Design review of a minibinder against a Novosphingobium cupin domain-containing protein

Target, a cupin domain-containing protein from an unclassified Novosphingobium (possibly one domain of it): MFEALGGDVLKVPVTGSAVLRGGGDWRPSDTPGFWVKPLVEDADAGVRTWLMKSDPGANSALHSHGEIEQIYVLEGQFSDAEASYGPGDFIVRAPGAPHLTTCEAGSLSLVIYSPDARSRA

Starting design, a 70-residue minibinder: NMAEEYAELLARNFKKAKTEEELRRLRIVAVHFAEHEPKDAEAFIKKLKDPELKKIFEEVKEEAERKRAQ

The predicted pose of the binder on its target:
């Protein structure tokens, strides 16, 4: 269970609905210039949803992960090998797909990580 | 491997690019890749058969080397 450390982070409720009001603190990620604000973190449900903010000029290292990554761009711009993305764009990254981002102007996005129930060779 | 897969993705997108802005953006991403994965970038260049792609990736490698020297 994530504690309310400088703001609440939701788990999937047992019943009904839960709301997270705006606010909360940005936390540094493992990559300089990238910041996260967790909205949902529930390991038992396999769900994590973050706001992600990049500083102008920030770049990620090449990485991959087994989760399906979905990204909705709210502000700014970032790029990868396939395209440049701006506000209103929605990106789905395949599980295991290597990716690296560059952020000339900085960006703000909603990022959702979901488990991949499929099997692929 | 992950770096080889990514280099292949870069190469495909260089071939698809239709505008100078797309090429400029791709070059920034590719240089960053080569800066942080220099051995994998070098290995990929040796495998390339397309002379246009080979030239592009050689230029990317040289730029990445200049940035690392700073």
């Amino acid at each position: 269970m994530f504690e309310a450390l400088g703001g609440d982070v939701l788990k999937v409720p047992v019943t009904g609905s839960a709301v997270l009001r705006g606010g909360g603190d940005w936390r540094p990620s493992d990559t300089p210039g990238f910041w996260v604000k967790p909205l949902v973190e529930d390991a038992d449900a396999g769900v994590r949803t973050w706001l992600m903010k990049s500083d102008p000029g920030a770049n990620s290292a090449l990485h991959s992960h087994g989760e399906i990554e979905q990204i909705y761009v709210l502000e700014g711009q970032f790029s990868d090998a396939e395209a440049s993305y701006g506000p209103g764009d929605f990106i789905v990254r395949a599980p295991g797909a290597p990716h690296l981002t560059t952020c000339e102007a900085g960006s703000l996005s909603l990022v959702i990580y979901s488990p991949d129930a499929r099997s692929r060779a | 491997n992950m770096a080889e897969e990514y280099a292949e993705l870069l190469a495909r997108n260089f071939k698809k690019a239709k505008t100078e802005e797309e090429l400029r953006r791709l070059r920034i991403v590719a240089v960053h890749f080569a800066e942080h994965e220099p051995k994998d970038a070098e290995a990929f260049i040796k495998k390339l058969k397309d002379p246009e792609l080979k030239k592009i990736f050689e230029e990317v490698k040289e730029e990445a080397e200049r940035k690392r020297a700073q």

The site was a patch of strands and loops drawn from three target segments, N59 to S64, S79 to S84 and P98 to E104. It offered nonpolar surface at L62, A81, P98 and L100, acidic side chains at D80, E82 and E104, and backbone groups available for hydrogen bonding. The binder met it with helix 1, through M2, E5, Y6, L9, L10 and N13, and with helix 2, through R24, R25, L26, I28, V29, H32 and F33.

All structures and changes in binding came from computation, not experiment. Each mutant was made from the best design so far and compared with it.

1. R25P replaced a helix 2 arginine that lay against target S79, A83 and S84 and hydrogen-bonded to the backbone of target D80. The predicted consequence was weaker binding, and the starting design stayed. The mutant could not be placed reliably on the target. Proline lacks arginine's reach and hydrogen-bond donors, and it may also have distorted the helix.

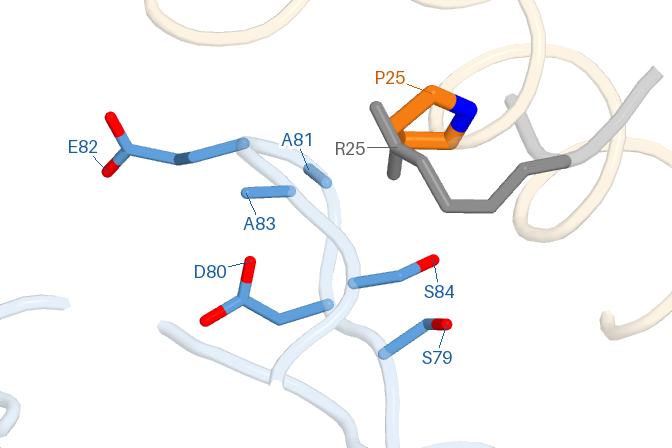
Binder R25P with target S79 through S84, showing the old side chain in gray, the new one in orange and target residues in blue. Each close-up shows one of several predicted models, with close polar atoms joined by dashes; only those that persist from model to model count as bonds in the text.

2. L10A+E37L changed a helix 1 leucine that touched target A81 and a loop glutamate that grazed target L62. The computed verdict was strongly destabilizing for binding, and the pair was dropped. No dependable bound structure emerged. Lost nonpolar packing at position 10 or a disturbed loop at position 37 could have been responsible.

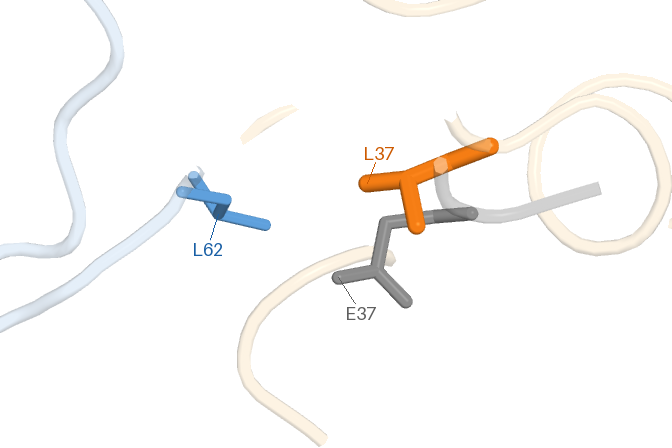
Binder E37L with target L62.

3. Y6F+H36Q removed the hydroxyl from a helix 1 ring seated among target L62, A81, P98, H99 and L100, and replaced a helix 2 histidine with no consistent target contact. Per the model, the pair probably boosted affinity greatly, and this became the best design so far. F6 kept the tyrosine's partners, while Q36 touched target A61 and hydrogen-bonded to the backbone of target S60 and L62. Binder H32 gave up its own bond to that S60 backbone, and binder V29 reached target T102. Glutamine's flexible amide, both donor and acceptor, plausibly suited the loop backbone, and phenylalanine the largely nonpolar patch, but their contributions were not separated.

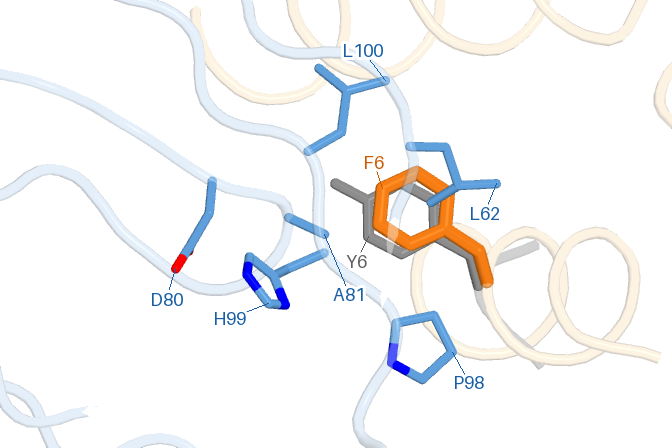
Binder Y6F with target L62, D80, A81, P98, H99 and L100.

4. F6L+L10K exchanged that ring, which contacted target L62, A81 and P98 to L100, for leucine, and put lysine in place of the leucine beside target A81. Binding was predicted to weaken sharply, so neither replacement was kept. The mutant's placement was too uncertain to give contacts. A smaller side chain at position 6 and a charge beside nonpolar surface were both plausible costs.

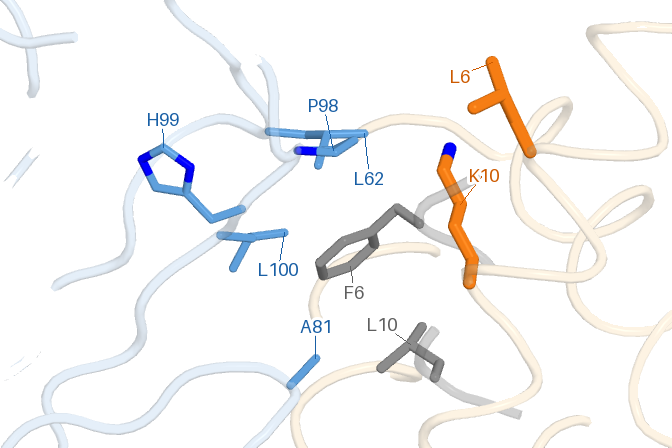
Binder F6L+L10K, laid onto the earlier design's pose, with target L62, A81, P98, H99 and L100.

5. L26P+H32Q altered helix 2, where L26 touched target A81 and H32 rested on target N59, L100 and T102, with a hydrogen bond to N59. The pair was modelled as destabilizing for binding and was set aside. Q32 reproduced the histidine's contacts, but P26 only brushed target A81. Binder N13 lost a hydrogen bond to the target A81 backbone and binder I28 left target E104, though binder V29 gained target L100. Strain from a proline within the helix seemed the likelier cause, without being isolated.

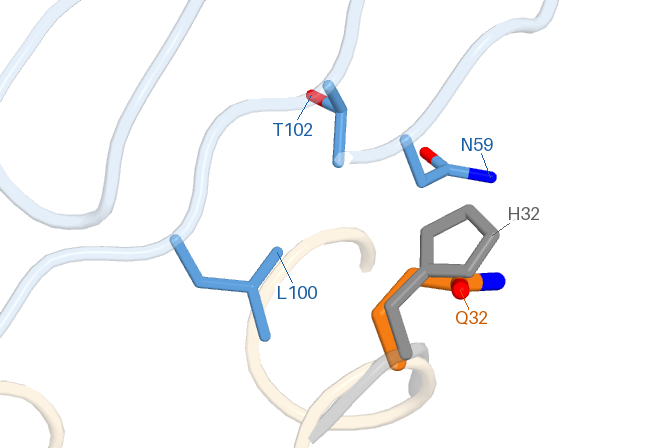
Binder H32Q with target N59, L100 and T102.

6. A3G+F6Q replaced a helix 1 alanine in faint contact with target L62 and the ring spanning target L62, A81 and P98 to L100. The model indicated that affinity probably fell steeply, and the mutant was discarded. Q6 held only target L62 and L100, and binder Q36 lost its hold on target S60 to L62. New contacts from binder V29, H32 and F33, to target S79, S60 and L100 respectively, evidently did not compensate. A polar amide likely filled the ring's space poorly, and glycine may have loosened the helix.

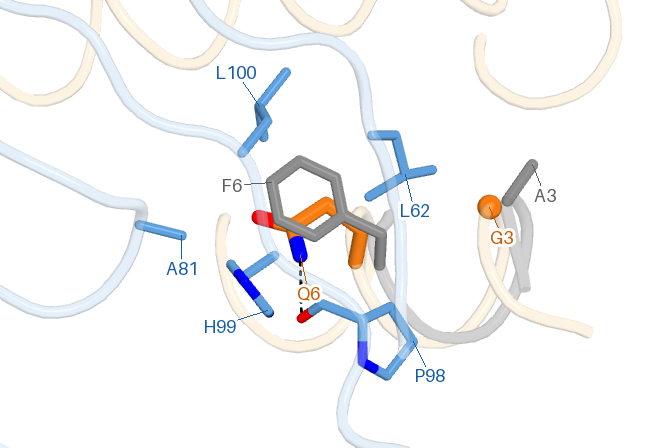
Binder A3G+F6Q with target L62, A81, P98, H99 and L100.

7. L9I moved the branch point of a helix 1 side chain that touched target A81 and E82. The expected consequence was roughly preserved binding, and the best design so far stood. I9 contacted target P98 instead, which suggested an even trade of one modest contact area for another.

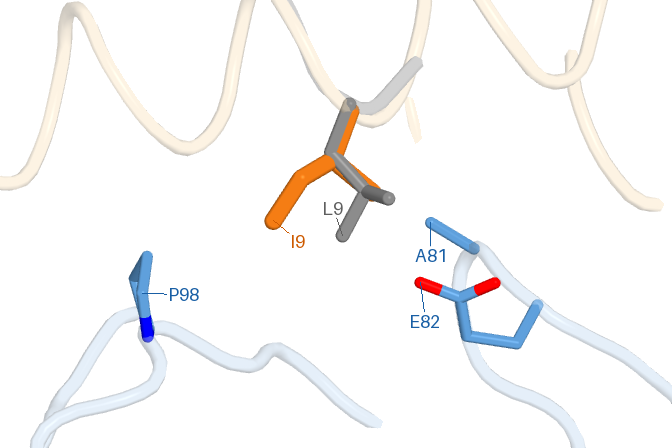
Binder L9I with target A81, E82 and P98.

8. F6G+R24E removed the ring from target L62, A81 and P98 to L100, and reversed the charge of a helix 2 arginine salt-bridged to target E104. The predicted verdict was severely destabilizing for binding, and both replacements were left behind. No bound arrangement could be trusted. Glycine presumably left the nonpolar patch uncovered, while glutamate may have repelled target E104.

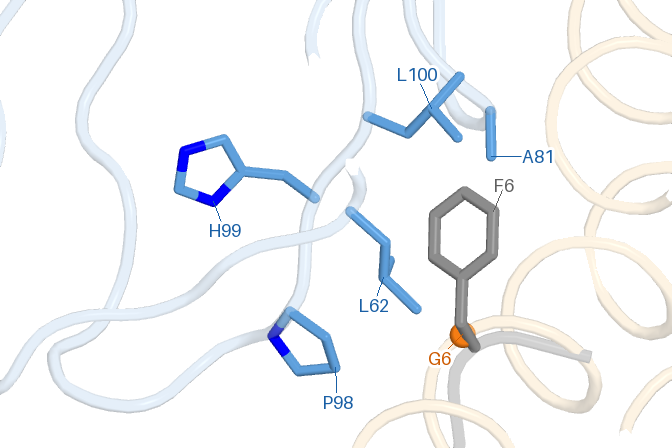
Binder F6G with target L62, A81, P98, H99 and L100.

9. F6E alone put an acid where the ring met target L62, A81 and P98 to L100. According to the model it probably lowered affinity, so phenylalanine stayed. E6 retained only target L62, while binder V29 picked up target S79. Lost packing and the cost of drawing a carboxylate away from water were the likely reasons.

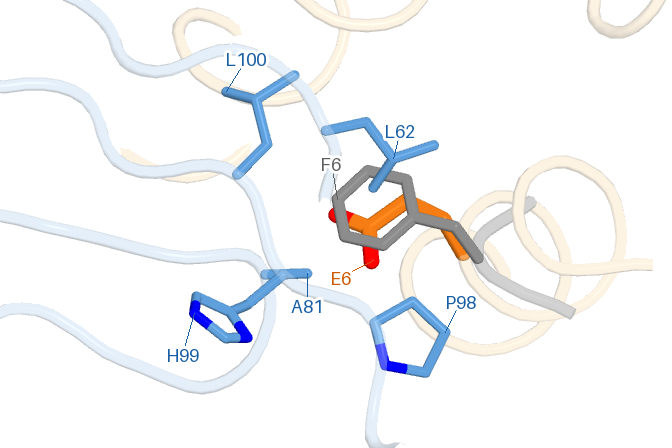
Binder F6E with target L62, A81, P98, H99 and L100.

10. A3P+N13K changed the alanine that skimmed target L62 and a helix 1 asparagine that touched target E82 and hydrogen-bonded to the target A81 backbone. The computed consequence was stronger binding, making this the best design so far. P3 settled against target L62, and K13 formed a salt bridge with target E82. Binder R25 traded a hydrogen bond to target S84 for contact with target S79 and bonds to the backbone of target D80 and A81. Binder L9 lost target E82, and binder L10 lost target A81. Either the charge pair or the added packing could have helped, and proline is generally easier to accommodate in a helix's first turn than farther along.

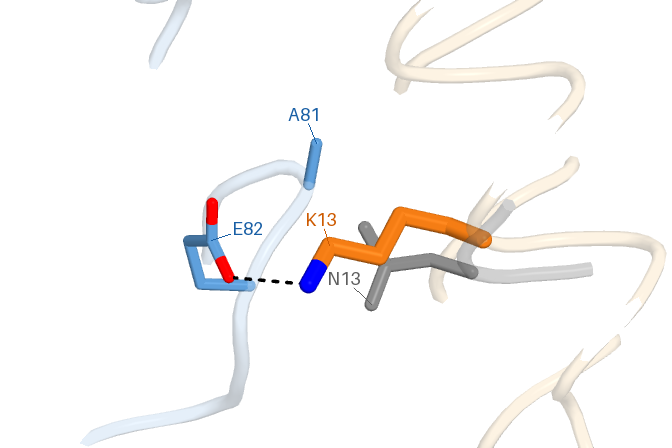
Binder N13K with target A81 and E82.

11. M2V+F6Y shortened a helix 1 methionine lying across target L62, H63, S64 and P98, and restored the hydroxyl to the ring among target L62, A81 and P98 to L100. The prediction classed the pair as destabilizing for binding, and it was not adopted. V2 reached only target L62, and binder Y6 and L9 both lost target A81. Valine was probably too short to follow the target loop, though the hydroxyl may have shared the blame.

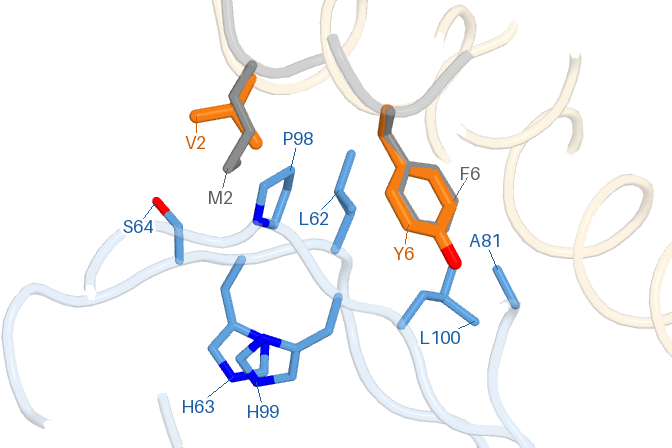
Binder M2V+F6Y with target L62, H63, S64, A81 and P98 through L100.

12. F6L, this time alone, replaced the ring contacting target L62, A81 and P98 to L100. Per the model, affinity probably dropped a great deal, and F6 was retained. L6 touched only target L62 and L100, although binder L9 and L10 regained target E82 and A81 respectively. Nonpolar character alone apparently could not substitute for a broad, flat ring. The contacts did not explain why leucine cost more here than glutamate had in an earlier design.

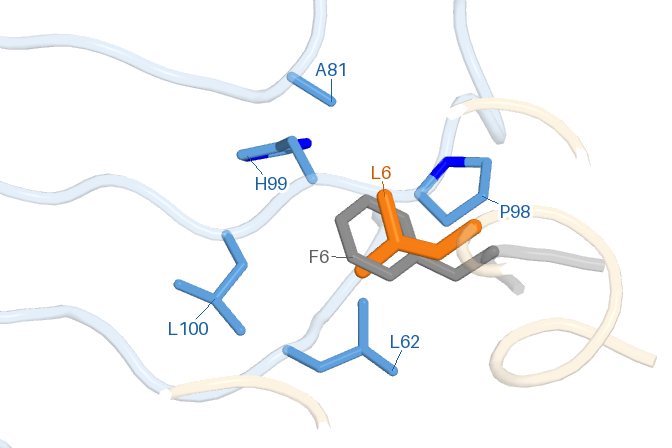
Binder F6L with target L62, A81, P98, H99 and L100.

13. P3L replaced the proline resting on target L62 near the start of helix 1. Weakened binding was the predicted result, and proline stayed. L3 still touched target L62, so the contacts offered no explanation. Proline's rigid backbone may have helped to set the start of the helix.

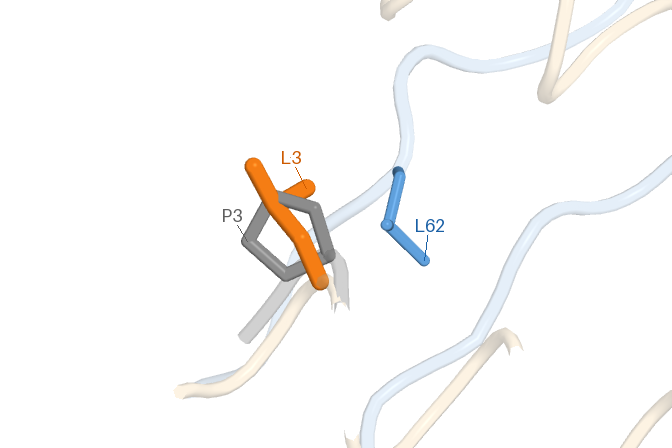
Binder P3L with target L62.

14. H32A cut back the histidine that hydrogen-bonded to target N59 and lay against target N59, L100 and T102. The modelled verdict was stabilizing for binding, and the mutant became the best design so far. A32 still touched target N59 and L100, without the hydrogen bond or target T102, and binder I28 gained contact with target E104. Histidine may have crowded this spot, or its bond may not have repaid the cost of shedding water.

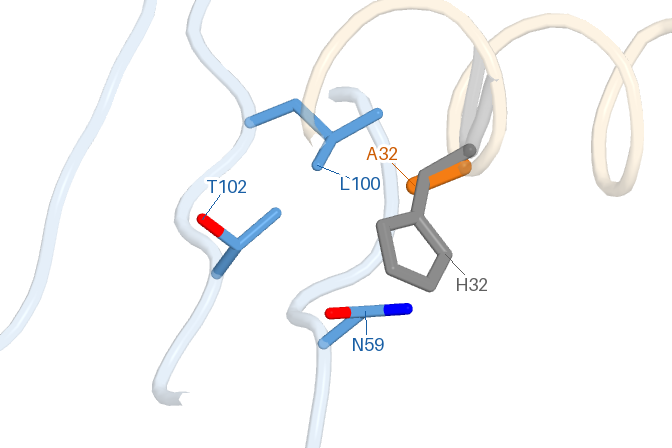
Binder H32A with target N59, L100 and T102.

15. K13I put a branched nonpolar residue in place of the lysine salt-bridged to target E82. The model suggested that this probably reduced affinity, so lysine was kept. I13 lay against target A81 and E82, while binder V29 gained target A81 and binder L9 lost it. Packing beside the target's glutamate seemed to be worth less than pairing with its charge.

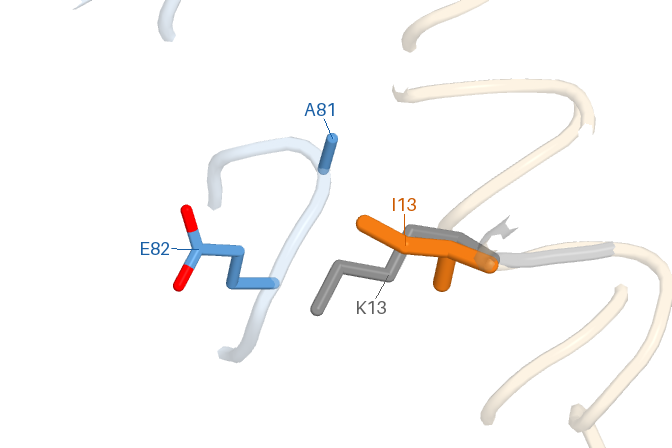
Binder K13I with target A81 and E82.

16. E62A changed a glutamate on the binder's helix 4 that had no lasting contact with the target. Binding was predicted to be essentially preserved, and the replacement was not carried forward. Binder A62 also stayed clear of the target, which probably accounted for the result, although binder V29 picked up target T102.

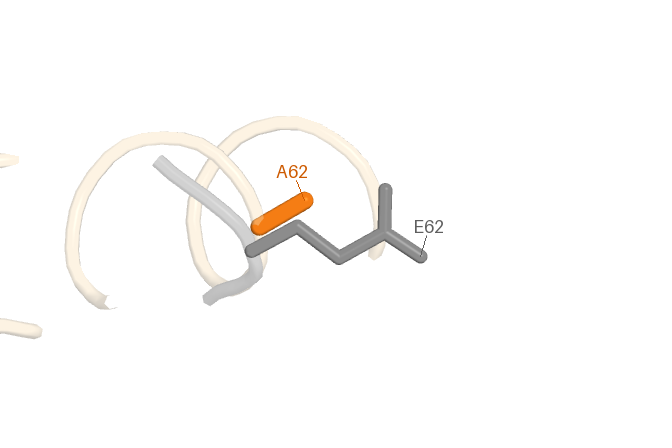
Binder E62A, with no target residue near enough to be drawn.

17. L9I came up again, now in a design where the leucine touched only target A81. The computed verdict was about neutral for binding, and leucine remained. I9 once more shifted to target P98, suggesting that either contact served about equally well.

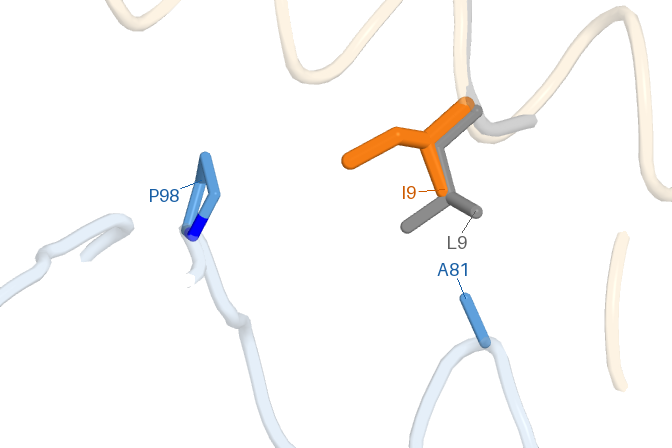
Binder L9I with target A81 and P98.

The best design overall was mutant 14, which carried A3P+Y6F+N13K+H32A+H36Q. It was predicted to bind far better than the starting design, and its interface was modelled with confidence.

Final design: NMPEEFAELLARKFKKAKTEEELRRLRIVAVAFAEQEPKDAEAFIKKLKDPELKKIFEEVKEEAERKRAQ

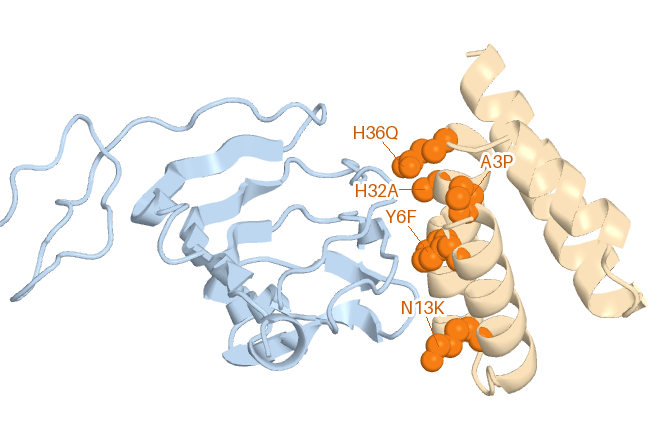
The whole final complex, with the target in pale blue, the binder in pale orange and side chains that differ from the start as orange spheres.

Above all, the predictions favored an aromatic ring at binder position 6, covering target L62, A81, P98, H99 and L100. Phenylalanine did better than leucine or glutamate, while its edge over tyrosine appeared only alongside other replacements. Elsewhere on helix 1, they favored proline over leucine at position 3, against target L62, and lysine over isoleucine at position 13, opposite target E82. Methionine at position 2, along target L62 to S64, had less direct support, and position 9 accepted leucine or isoleucine.

On helix 2, the predictions favored arginine at position 25, bonding to the backbone of target D80 to E82, and a small side chain at position 32, against target N59 and L100. The preferred design also had glutamine at position 36 for the backbone of target S60 and L62, and arginine at position 24 for target E104, though neither was tested alone. Nonpolar binder L26, I28, V29 and F33 completed that face. The predictions argued against proline within helix 2, nonaromatic residues at position 6 and loss of the positive charge at position 13. From paired replacements only, they also cautioned against shortening binder M2, replacing binder L10 with alanine or lysine, and placing an acid opposite target E104.